Engineer: The arginine repressor from Corynebacterium presents a site made of strands, loops and a flanking helix, where greasy side chains mix with polar groups. How can a minibinder cover the former without stranding the latter away from water?

The target sequence is MIPQSRLARHQKIRDILAAEEIHNQVQLAEALGEFGIEVTQTTLSRDLDEIGARKIKPAGGGKARYVADPETEPDPGGGAELERLRKRIRELAVGLDYSWCFAMLRTAPGGAQYLASFVDRADLPEVVGCTAGDDTIFLLAREPATGKDVYEILRGLRGED

The starting binder is MSKRKWRELKKEELVEILEYLIKKAEKPEDREFYIAFLELIEKQEGIYMSESLLEYLRERAKQ

Predicted starting complex, target first:
């Protein structure tokens, strides 16, 4: 059983990481303090490990920021996973392409696995699954969809008009 | 362990699965697909794969 205060603290950390650019644990501790939550650095380090936090560099450049592992978050239900994917594609994708039966997303180094987690959770019917390296995600199209079809879906999510 | 949707796989493991599928493929288009997939993953370092893609490959390998 997880104590309610720990669960609430973890959720607040996730909320802060989603809303603010947090680059180190000192900033995170200060942000938590603004909500009346005081934690030691040891506790905060443990909290970050438990929610699977890691640093990801944004597509537009700038300092890497902490993000929580999407697999440790509750399932939001109701199709909200697609909106999470849309937001992360806009934040992290530096390139899109396709070839054959594959679509491709590119990120800054170290970002591909994180973005791919949102692709997986979105469970797009046109996508069999995906694989990610350091900066590249390949998405296998599910027949009759083609790599181009999946690419067009990703373009739409990124907002290219 | 069964709840994870992602796992890091060594390239060698993916290569072995795909080489087996290439060898078993009865239709030329299936063989060409597995070869293209193999070439794609050779370009990557540190391969992470969704469970759905792993299940897809395993199902193809059964038949």
């Amino acid at each position: 059983m997880i104590p309610q205060s720990r669960l609430a603290r973890h959720q607040k950390i996730r909320d802060i990481l989603a809303a603010e650019e947090i680059h180190n644990q000192v900033q995170l501790a200060e942000a938590l303090g603004e909500f009346g939550i005081e934690v030691t650095q040891t506790t905060l380090s443990r909290d970050l490990d438990e929610i699977g936090a890691r640093k990801i560099k944004p597509a537009g450049g700038g300092k890497a920021r902490y993000v929580a592992d999407p697999e440790t978050e509750p399932d939001p239900g109701g199709g909200a996973e697609l909106e999470r994917l849309r937001k992360r594609i806009r934040e992290l994708a530096v390139g899109l392409d396709y070839s054959w039966c594959f679509a491709m997303l590119r990120t800054a180094p170290g970002g591909a696995q994180y973005l791919a987690s949102f692709v997986d959770r979105a469970d797009l019917p046109e996508v069999v699954g995906c694989t990610a390296g350091d900066d590249t995600i390949f998405l296998l199209a599910r027949e009759p969809a083609t790599g181009k079809d999946v690419y067009e879906i990703l373009r739409g999510l990124r907002g290219e008009d | 362990m069964s709840k994870r949707k992602w796992r890091e796989l060594k390239k060698e493991e993916l290569v072995e699965i795909l080489e087996y599928l290439i060898k078993k493929a009865e239709k030329p288009e299936d063989r060409e697909f597995y070869i293209a997939f193999l070439e794609l993953i050779e370009k990557q370092e540190g391969i992470y794969m969704s469970e759905s893609l792993l299940e897809y490959l395993r199902e193809r390998a059964k038949q």

Analyst: That design has no dependable placement on the target. All structures and shifts in binding here are computed, with no measurement to confirm them.

Engineer: Does binding survive changing the binder's methionine 1 to serine?

Analyst: It is predicted to stay about the same, so the baseline stands. With either residue at the chain's tip, the binder has no clear position.

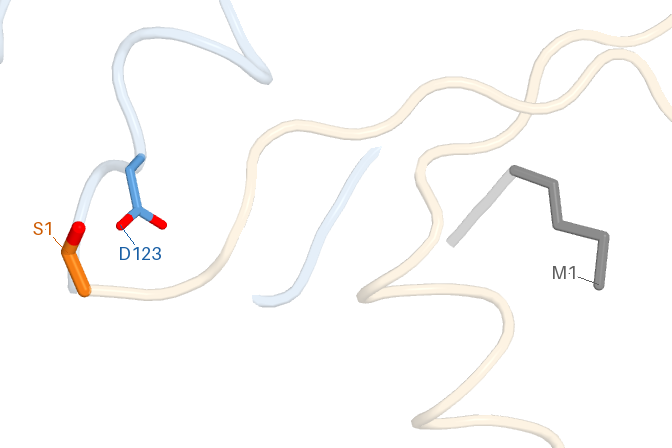
Methionine 1 to serine near target Asp123, with the old binder overlaid on the new pose; old side chains are gray, new ones orange and target residues blue. Throughout, dashed lines are the polar contacts of just the one model drawn; the text follows the consensus of the predictions, so the two can differ.

Engineer: Would glutamine 44 to isoleucine, glutamate 45 to isoleucine and tyrosine 48 to tryptophan strengthen the grip?

Analyst: No, the predicted grip weakens. This mutant adds hydrophobic bulk to a loop and the binder's strand, but neither version docks convincingly, so contacts cannot say why.

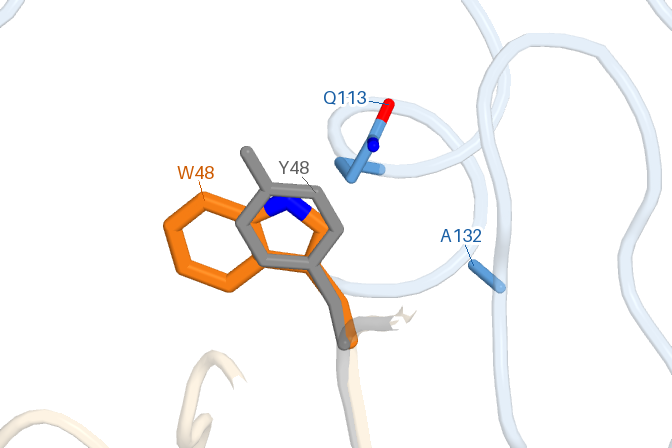
Tyrosine 48 to tryptophan, with target Gln113 and Ala132.

Engineer: Leucine 40 to glutamate with serine 50 to isoleucine: tighter, looser or the same?

Analyst: Looser, by prediction. The third helix gains a charge and a loop loses a hydroxyl, but with placement still uncertain, I cannot blame either.

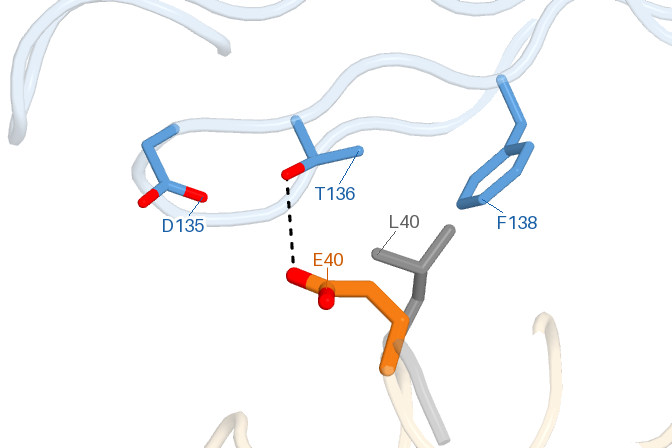
Leucine 40 to glutamate near target Asp135, Thr136 and Phe138, with the old binder overlaid on the new pose.

Engineer: Does binding hold up under glycine 46 to isoleucine and serine 52 to phenylalanine?

Analyst: No, it is expected to weaken. Large side chains replace small ones in the strand and fourth helix. Crowding is possible, but there is no reliable interface to inspect.

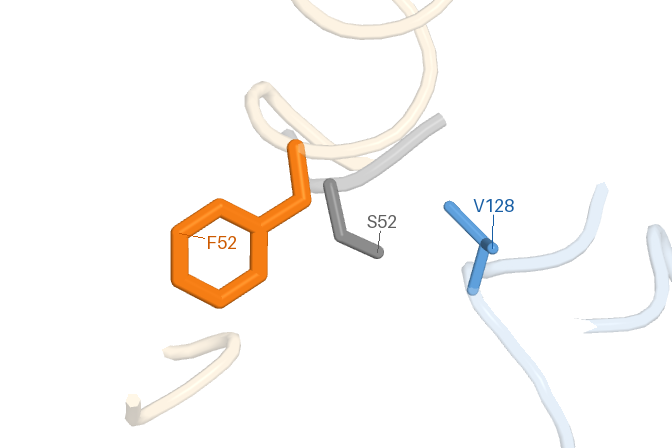
Serine 52 to phenylalanine near target Val128, with the old binder overlaid on the new pose.

Engineer: Would leucine 40 to phenylalanine and tyrosine 56 to phenylalanine improve the hold?

Analyst: Yes, predicted binding strengthens, and this becomes the baseline. The binder now takes a definite position. Its Phe40 rests on the target's Thr131, Thr136 and Phe138, while its Phe56 meets target Val128 and Leu140. Nonpolar rings plausibly suit this face of the sheet, though their contributions cannot be separated.

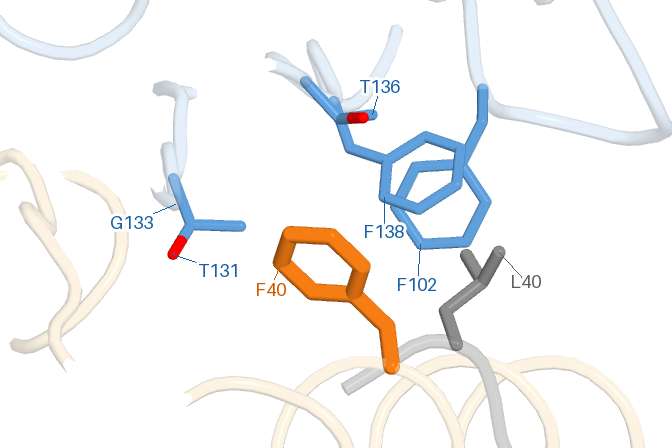
Leucine 40 to phenylalanine, with target Phe102, Thr131, Thr136 and Phe138.

Engineer: What is the verdict on tyrosine 48 to histidine with leucine 53 to methionine?

Analyst: Looser in the prediction. In the baseline, binder Tyr48 lies against target Gln113 and Ala116 and hydrogen-bonds to Asp120, while its backbone bonds to Thr131 and Ala132. Binder Leu53 covers target Gly129, Cys130, Thr131 and Leu140. The mutant loses its clear placement, perhaps because a smaller, polar ring or a more flexible chain fits these spots poorly.

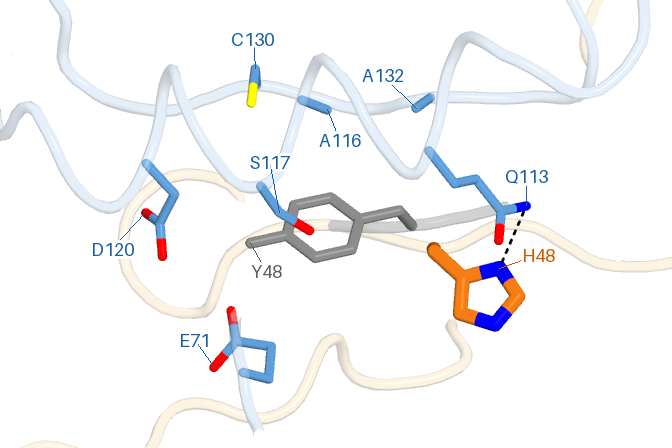
Tyrosine 48 to histidine, with target Gln113, Ala116, Asp120 and Ala132.

Engineer: Is binding intact after arginine 4 to threonine and isoleucine 47 to leucine?

Analyst: Yes, predicted binding is about level, and we keep the baseline. Arg4 only grazes target Glu71 and Asp120, and threonine makes no lasting contact. Either residue at 47 just brushes the target around Thr131. Binder Trp6 gains contacts with target Arg54, Asp69 and Pro70, without evident benefit.

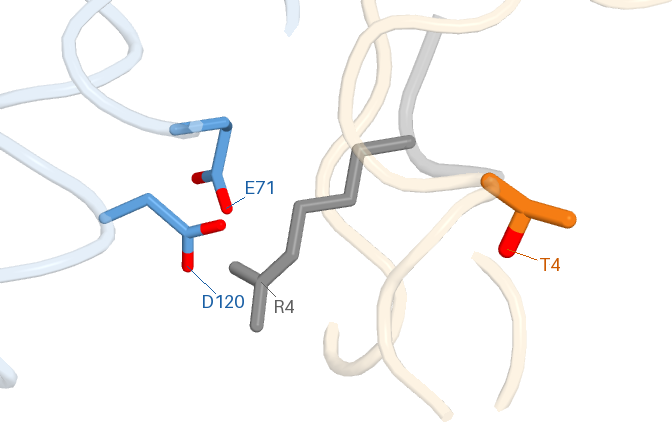
Arginine 4 to threonine, with target Glu71 and Asp120.

Engineer: Would phenylalanine 33 to methionine strengthen the grip?

Analyst: Yes, the modelled grip strengthens, and this change carries forward. Both side chains reach from the third helix to target Cys101, Phe102 and Leu140, so flexible methionine may simply fit better. Elsewhere, binder Phe37 gains contact with target Leu140, and binder Arg7 forms a salt bridge with target Glu71.

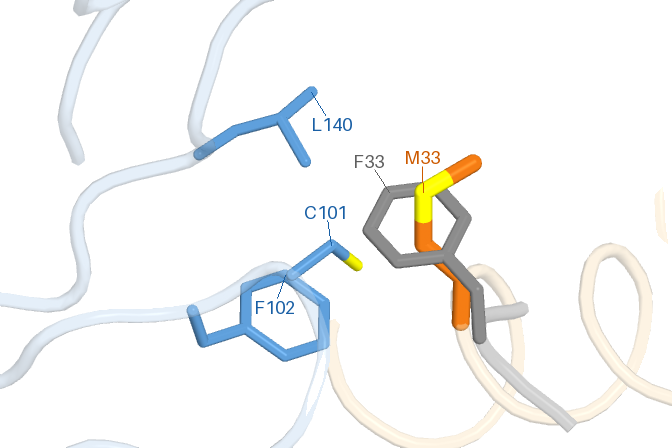
Phenylalanine 33 to methionine, with target Cys101, Phe102 and Leu140.

Engineer: Tyrosine 48 to asparagine with serine 50 to glutamine: tighter, looser or unchanged?

Analyst: Far looser, as computed. Asparagine removes the ring lying along the target's helix. Glutamine replaces a compact serine that touches target Asp120 and bonds to the Cys130 backbone through both its hydroxyl and its own backbone. The binder no longer docks reliably, and either loss could be responsible.

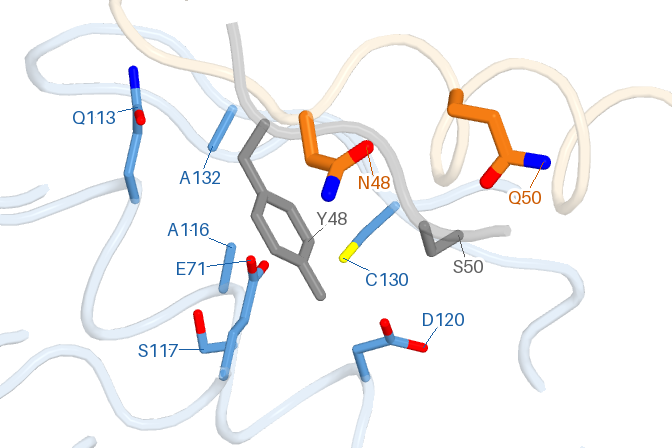
Tyrosine 48 to asparagine and serine 50 to glutamine near target Ala116, Asp120 and Cys130, with the mutant overlaid on the earlier pose.

Engineer: Does binding survive glutamate 13 to aspartate?

Analyst: Yes, it is predicted to be essentially unchanged, and the baseline stays. Neither acid, on the second helix, keeps contact with the target. Binder Tyr48 stops packing against target Asp120, at no apparent cost.

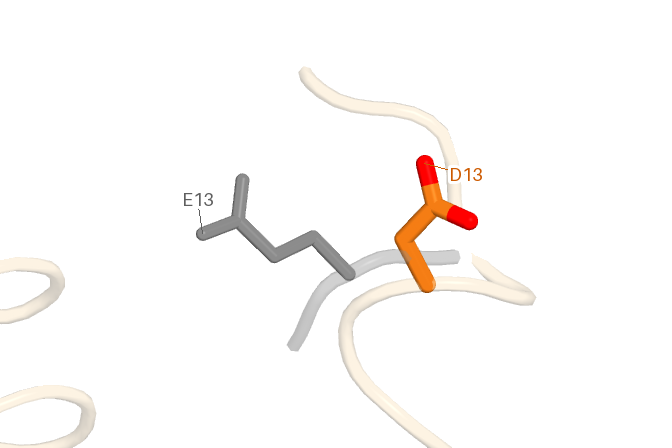
Glutamate 13 to aspartate, with no target residue close enough to draw.

Engineer: Would phenylalanine 37 to leucine, tyrosine 48 to phenylalanine and arginine 58 to leucine tighten the hold?

Analyst: Yes, predicted binding tightens, and all three enter the baseline. The contacts do not explain it. Phe37 touches target Phe102, Thr131, Phe138 and Leu140, whereas leucine keeps only Phe102. Phe48 retains Gln113 and the backbone bonds but loses the rest, including the hydrogen bond to Asp120. Position 58 stays off the interface, and the Arg7 salt bridge and a bond from binder Gly46 to target Gln113 disappear. The tyrosine hydroxyl, at least, seems dispensable.

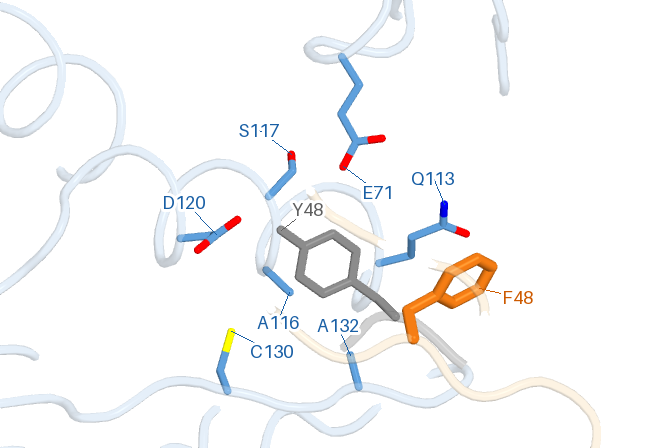
Tyrosine 48 to phenylalanine, with target Gln113, Ala116, Asp120 and Ala132.

Engineer: Your verdict on methionine 1 to serine, tryptophan 6 to valine and alanine 36 to methionine?

Analyst: Tighter, by prediction, so this is the new baseline. Position 1 remains uninvolved. Trp6 rests on target Ala116 and Thr131, while valine merely skims Asp120. Ala36 touches only target Phe102, but methionine also reaches Trp100, plausibly covering more aromatic surface. Binder Gly46 regains its bond and Phe48 gains target Ala132, so no single change can claim the credit.

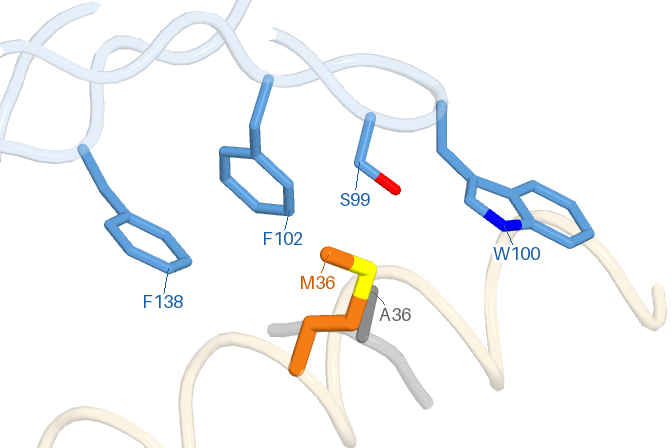
Alanine 36 to methionine, with target Trp100, Phe102 and Phe138.

Engineer: Does binding withstand glutamate 13 to aspartate together with glutamate 32 to arginine?

Analyst: Yes, it is predicted to improve, and both are kept. Position 13 still makes no stable contact. Both residues at 32 lie against target Trp100, but arginine's positive charge may suit the electron-rich ring better. Binder Phe48 also picks up target Asp120. Aspartate alone was neutral on an earlier baseline, which points tentatively to the arginine.

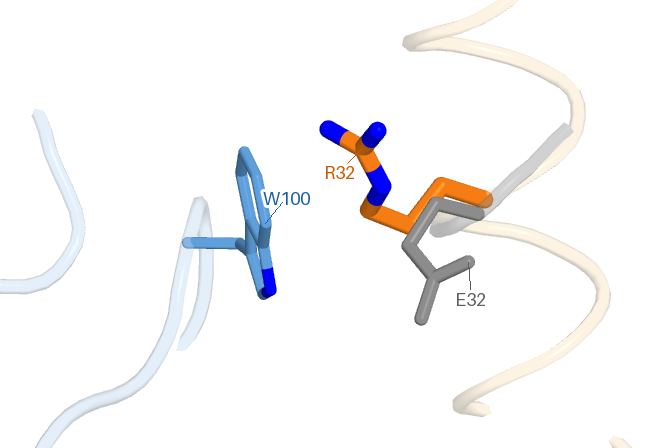
Glutamate 32 to arginine, with target Trp100.

Engineer: Would serine 2 to asparagine, arginine 4 to histidine and glutamate 55 to arginine strengthen the grip?

Analyst: No, predicted binding stays roughly where it is, as does the baseline. Positions 2 and 55 remain free. Unlike arginine, His4 meets target Asp120, Arg121 and Asp123, and binder Lys5 and Val6 add backbone bonds. However, Gly46 loses its bond and Phe48 leaves target Ala116 and Asp120, so gains and losses may cancel.

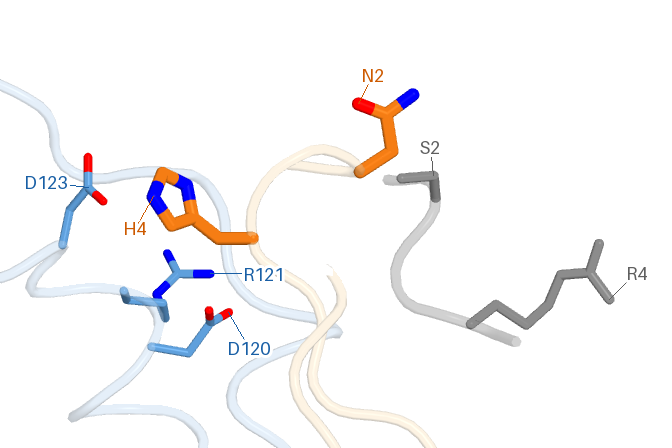
Arginine 4 to histidine and serine 2 to asparagine near target Asp120, Arg121 and Asp123, with the old binder overlaid on the new pose.

Engineer: Phenylalanine 40 to alanine, phenylalanine 48 to threonine and serine 50 to lysine: tighter, looser or the same?

Analyst: Much looser in the prediction. Ala40 keeps target Phe138 but gives up Thr131, Ala132 and Thr136. Thr48 preserves the backbone bonds but none of the ring's packing. Lys50 forms a salt bridge with target Glu71 and a hydrogen bond to Ser117, yet loses serine's side-chain bond to Cys130. The new polar contacts apparently cannot make up for these combined losses.

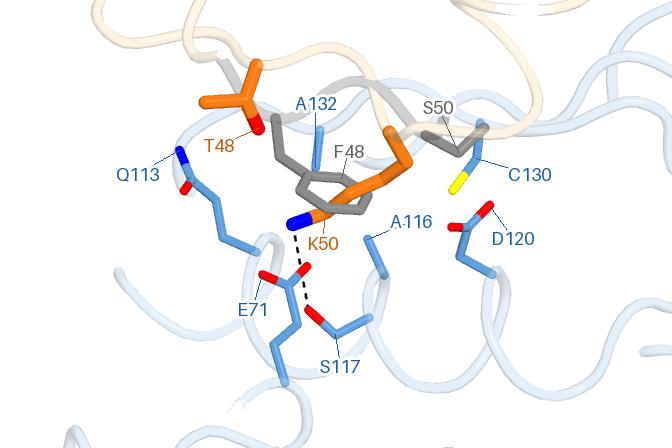
Serine 50 to lysine and phenylalanine 48 to threonine, with target Glu71, Ser117, Asp120 and Cys130.

Engineer: Does binding survive just arginine 4 to histidine and glutamate 55 to arginine?

Analyst: Yes, expected binding is about the same, leaving the baseline in place. Neither position holds the target before or after, so the earlier His4 contacts look incidental. Binder Phe48 slips off target Asp120.

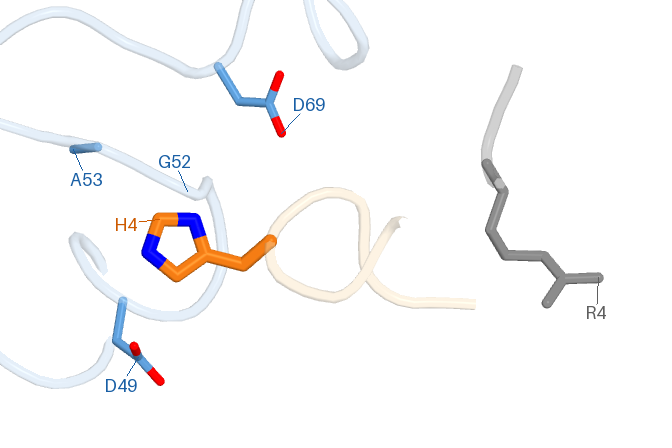
Arginine 4 to histidine near target Asp49, Gly52, Ala53 and Asp69, with the old binder overlaid on the new pose.

Engineer: Would glutamate 39 to alanine and isoleucine 47 to valine firm up the hold?

Analyst: No, modelled binding hardly moves, and neither is adopted. Position 39 makes no persistent contact, and valine, like isoleucine, only brushes target Gln113, Thr131 and Ala132. Binder Phe48 again loses target Asp120 without a clear penalty.

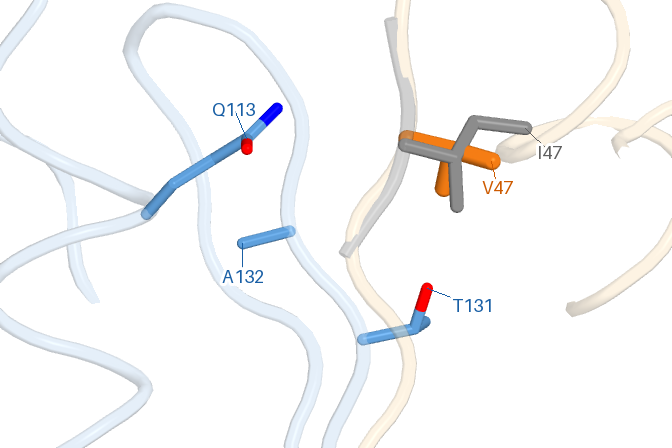
Isoleucine 47 to valine, with target Gln113, Thr131 and Ala132.

Engineer: Which design comes out best overall?

Analyst: The baseline that gained Asp13 and Arg32. It has a confidently modelled interface and is predicted to bind far better than the start.

Its sequence is SSKRKVRELKKEDLVEILEYLIKKAEKPEDRRMYIMLLEFIEKQEGIFMSESLLEFLLERAKQ

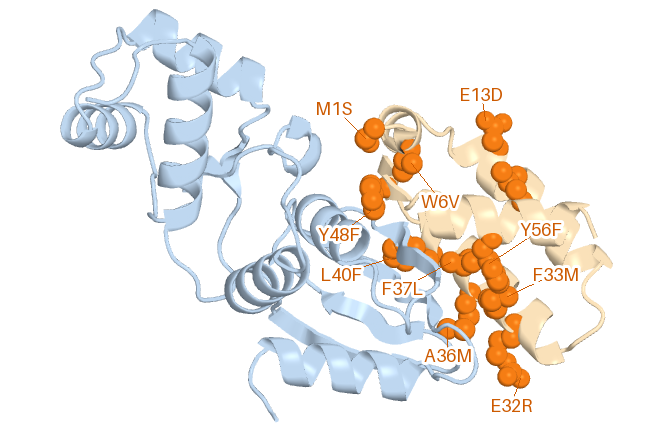
The final complex, with the target pale blue, the binder pale orange and side chains that differ from the start as orange spheres.

Engineer: So what does this target want from a binder?

Analyst: The predictions favor nonpolar coverage of its sheet, though most changes came in groups. Binder Phe40 covers target Thr131, Thr136 and Phe138, while Leu53 and Phe56 share target Leu140. Flexible Met33 and Met36, with Leu37, gather around target Phe102, and Arg32 lies against target Trp100.

They also favor backbone pairing with target Cys130 to Ala132, supported by a phenyl ring at binder position 48 and a small serine at 50. Binder positions 4, 13, 39 and 55 seem tolerant, as does 47 among similar hydrophobic residues. The predictions argue against a small or charged residue at 40, a smaller polar residue at 48, and extra bulk at 50, even when it brings a salt bridge.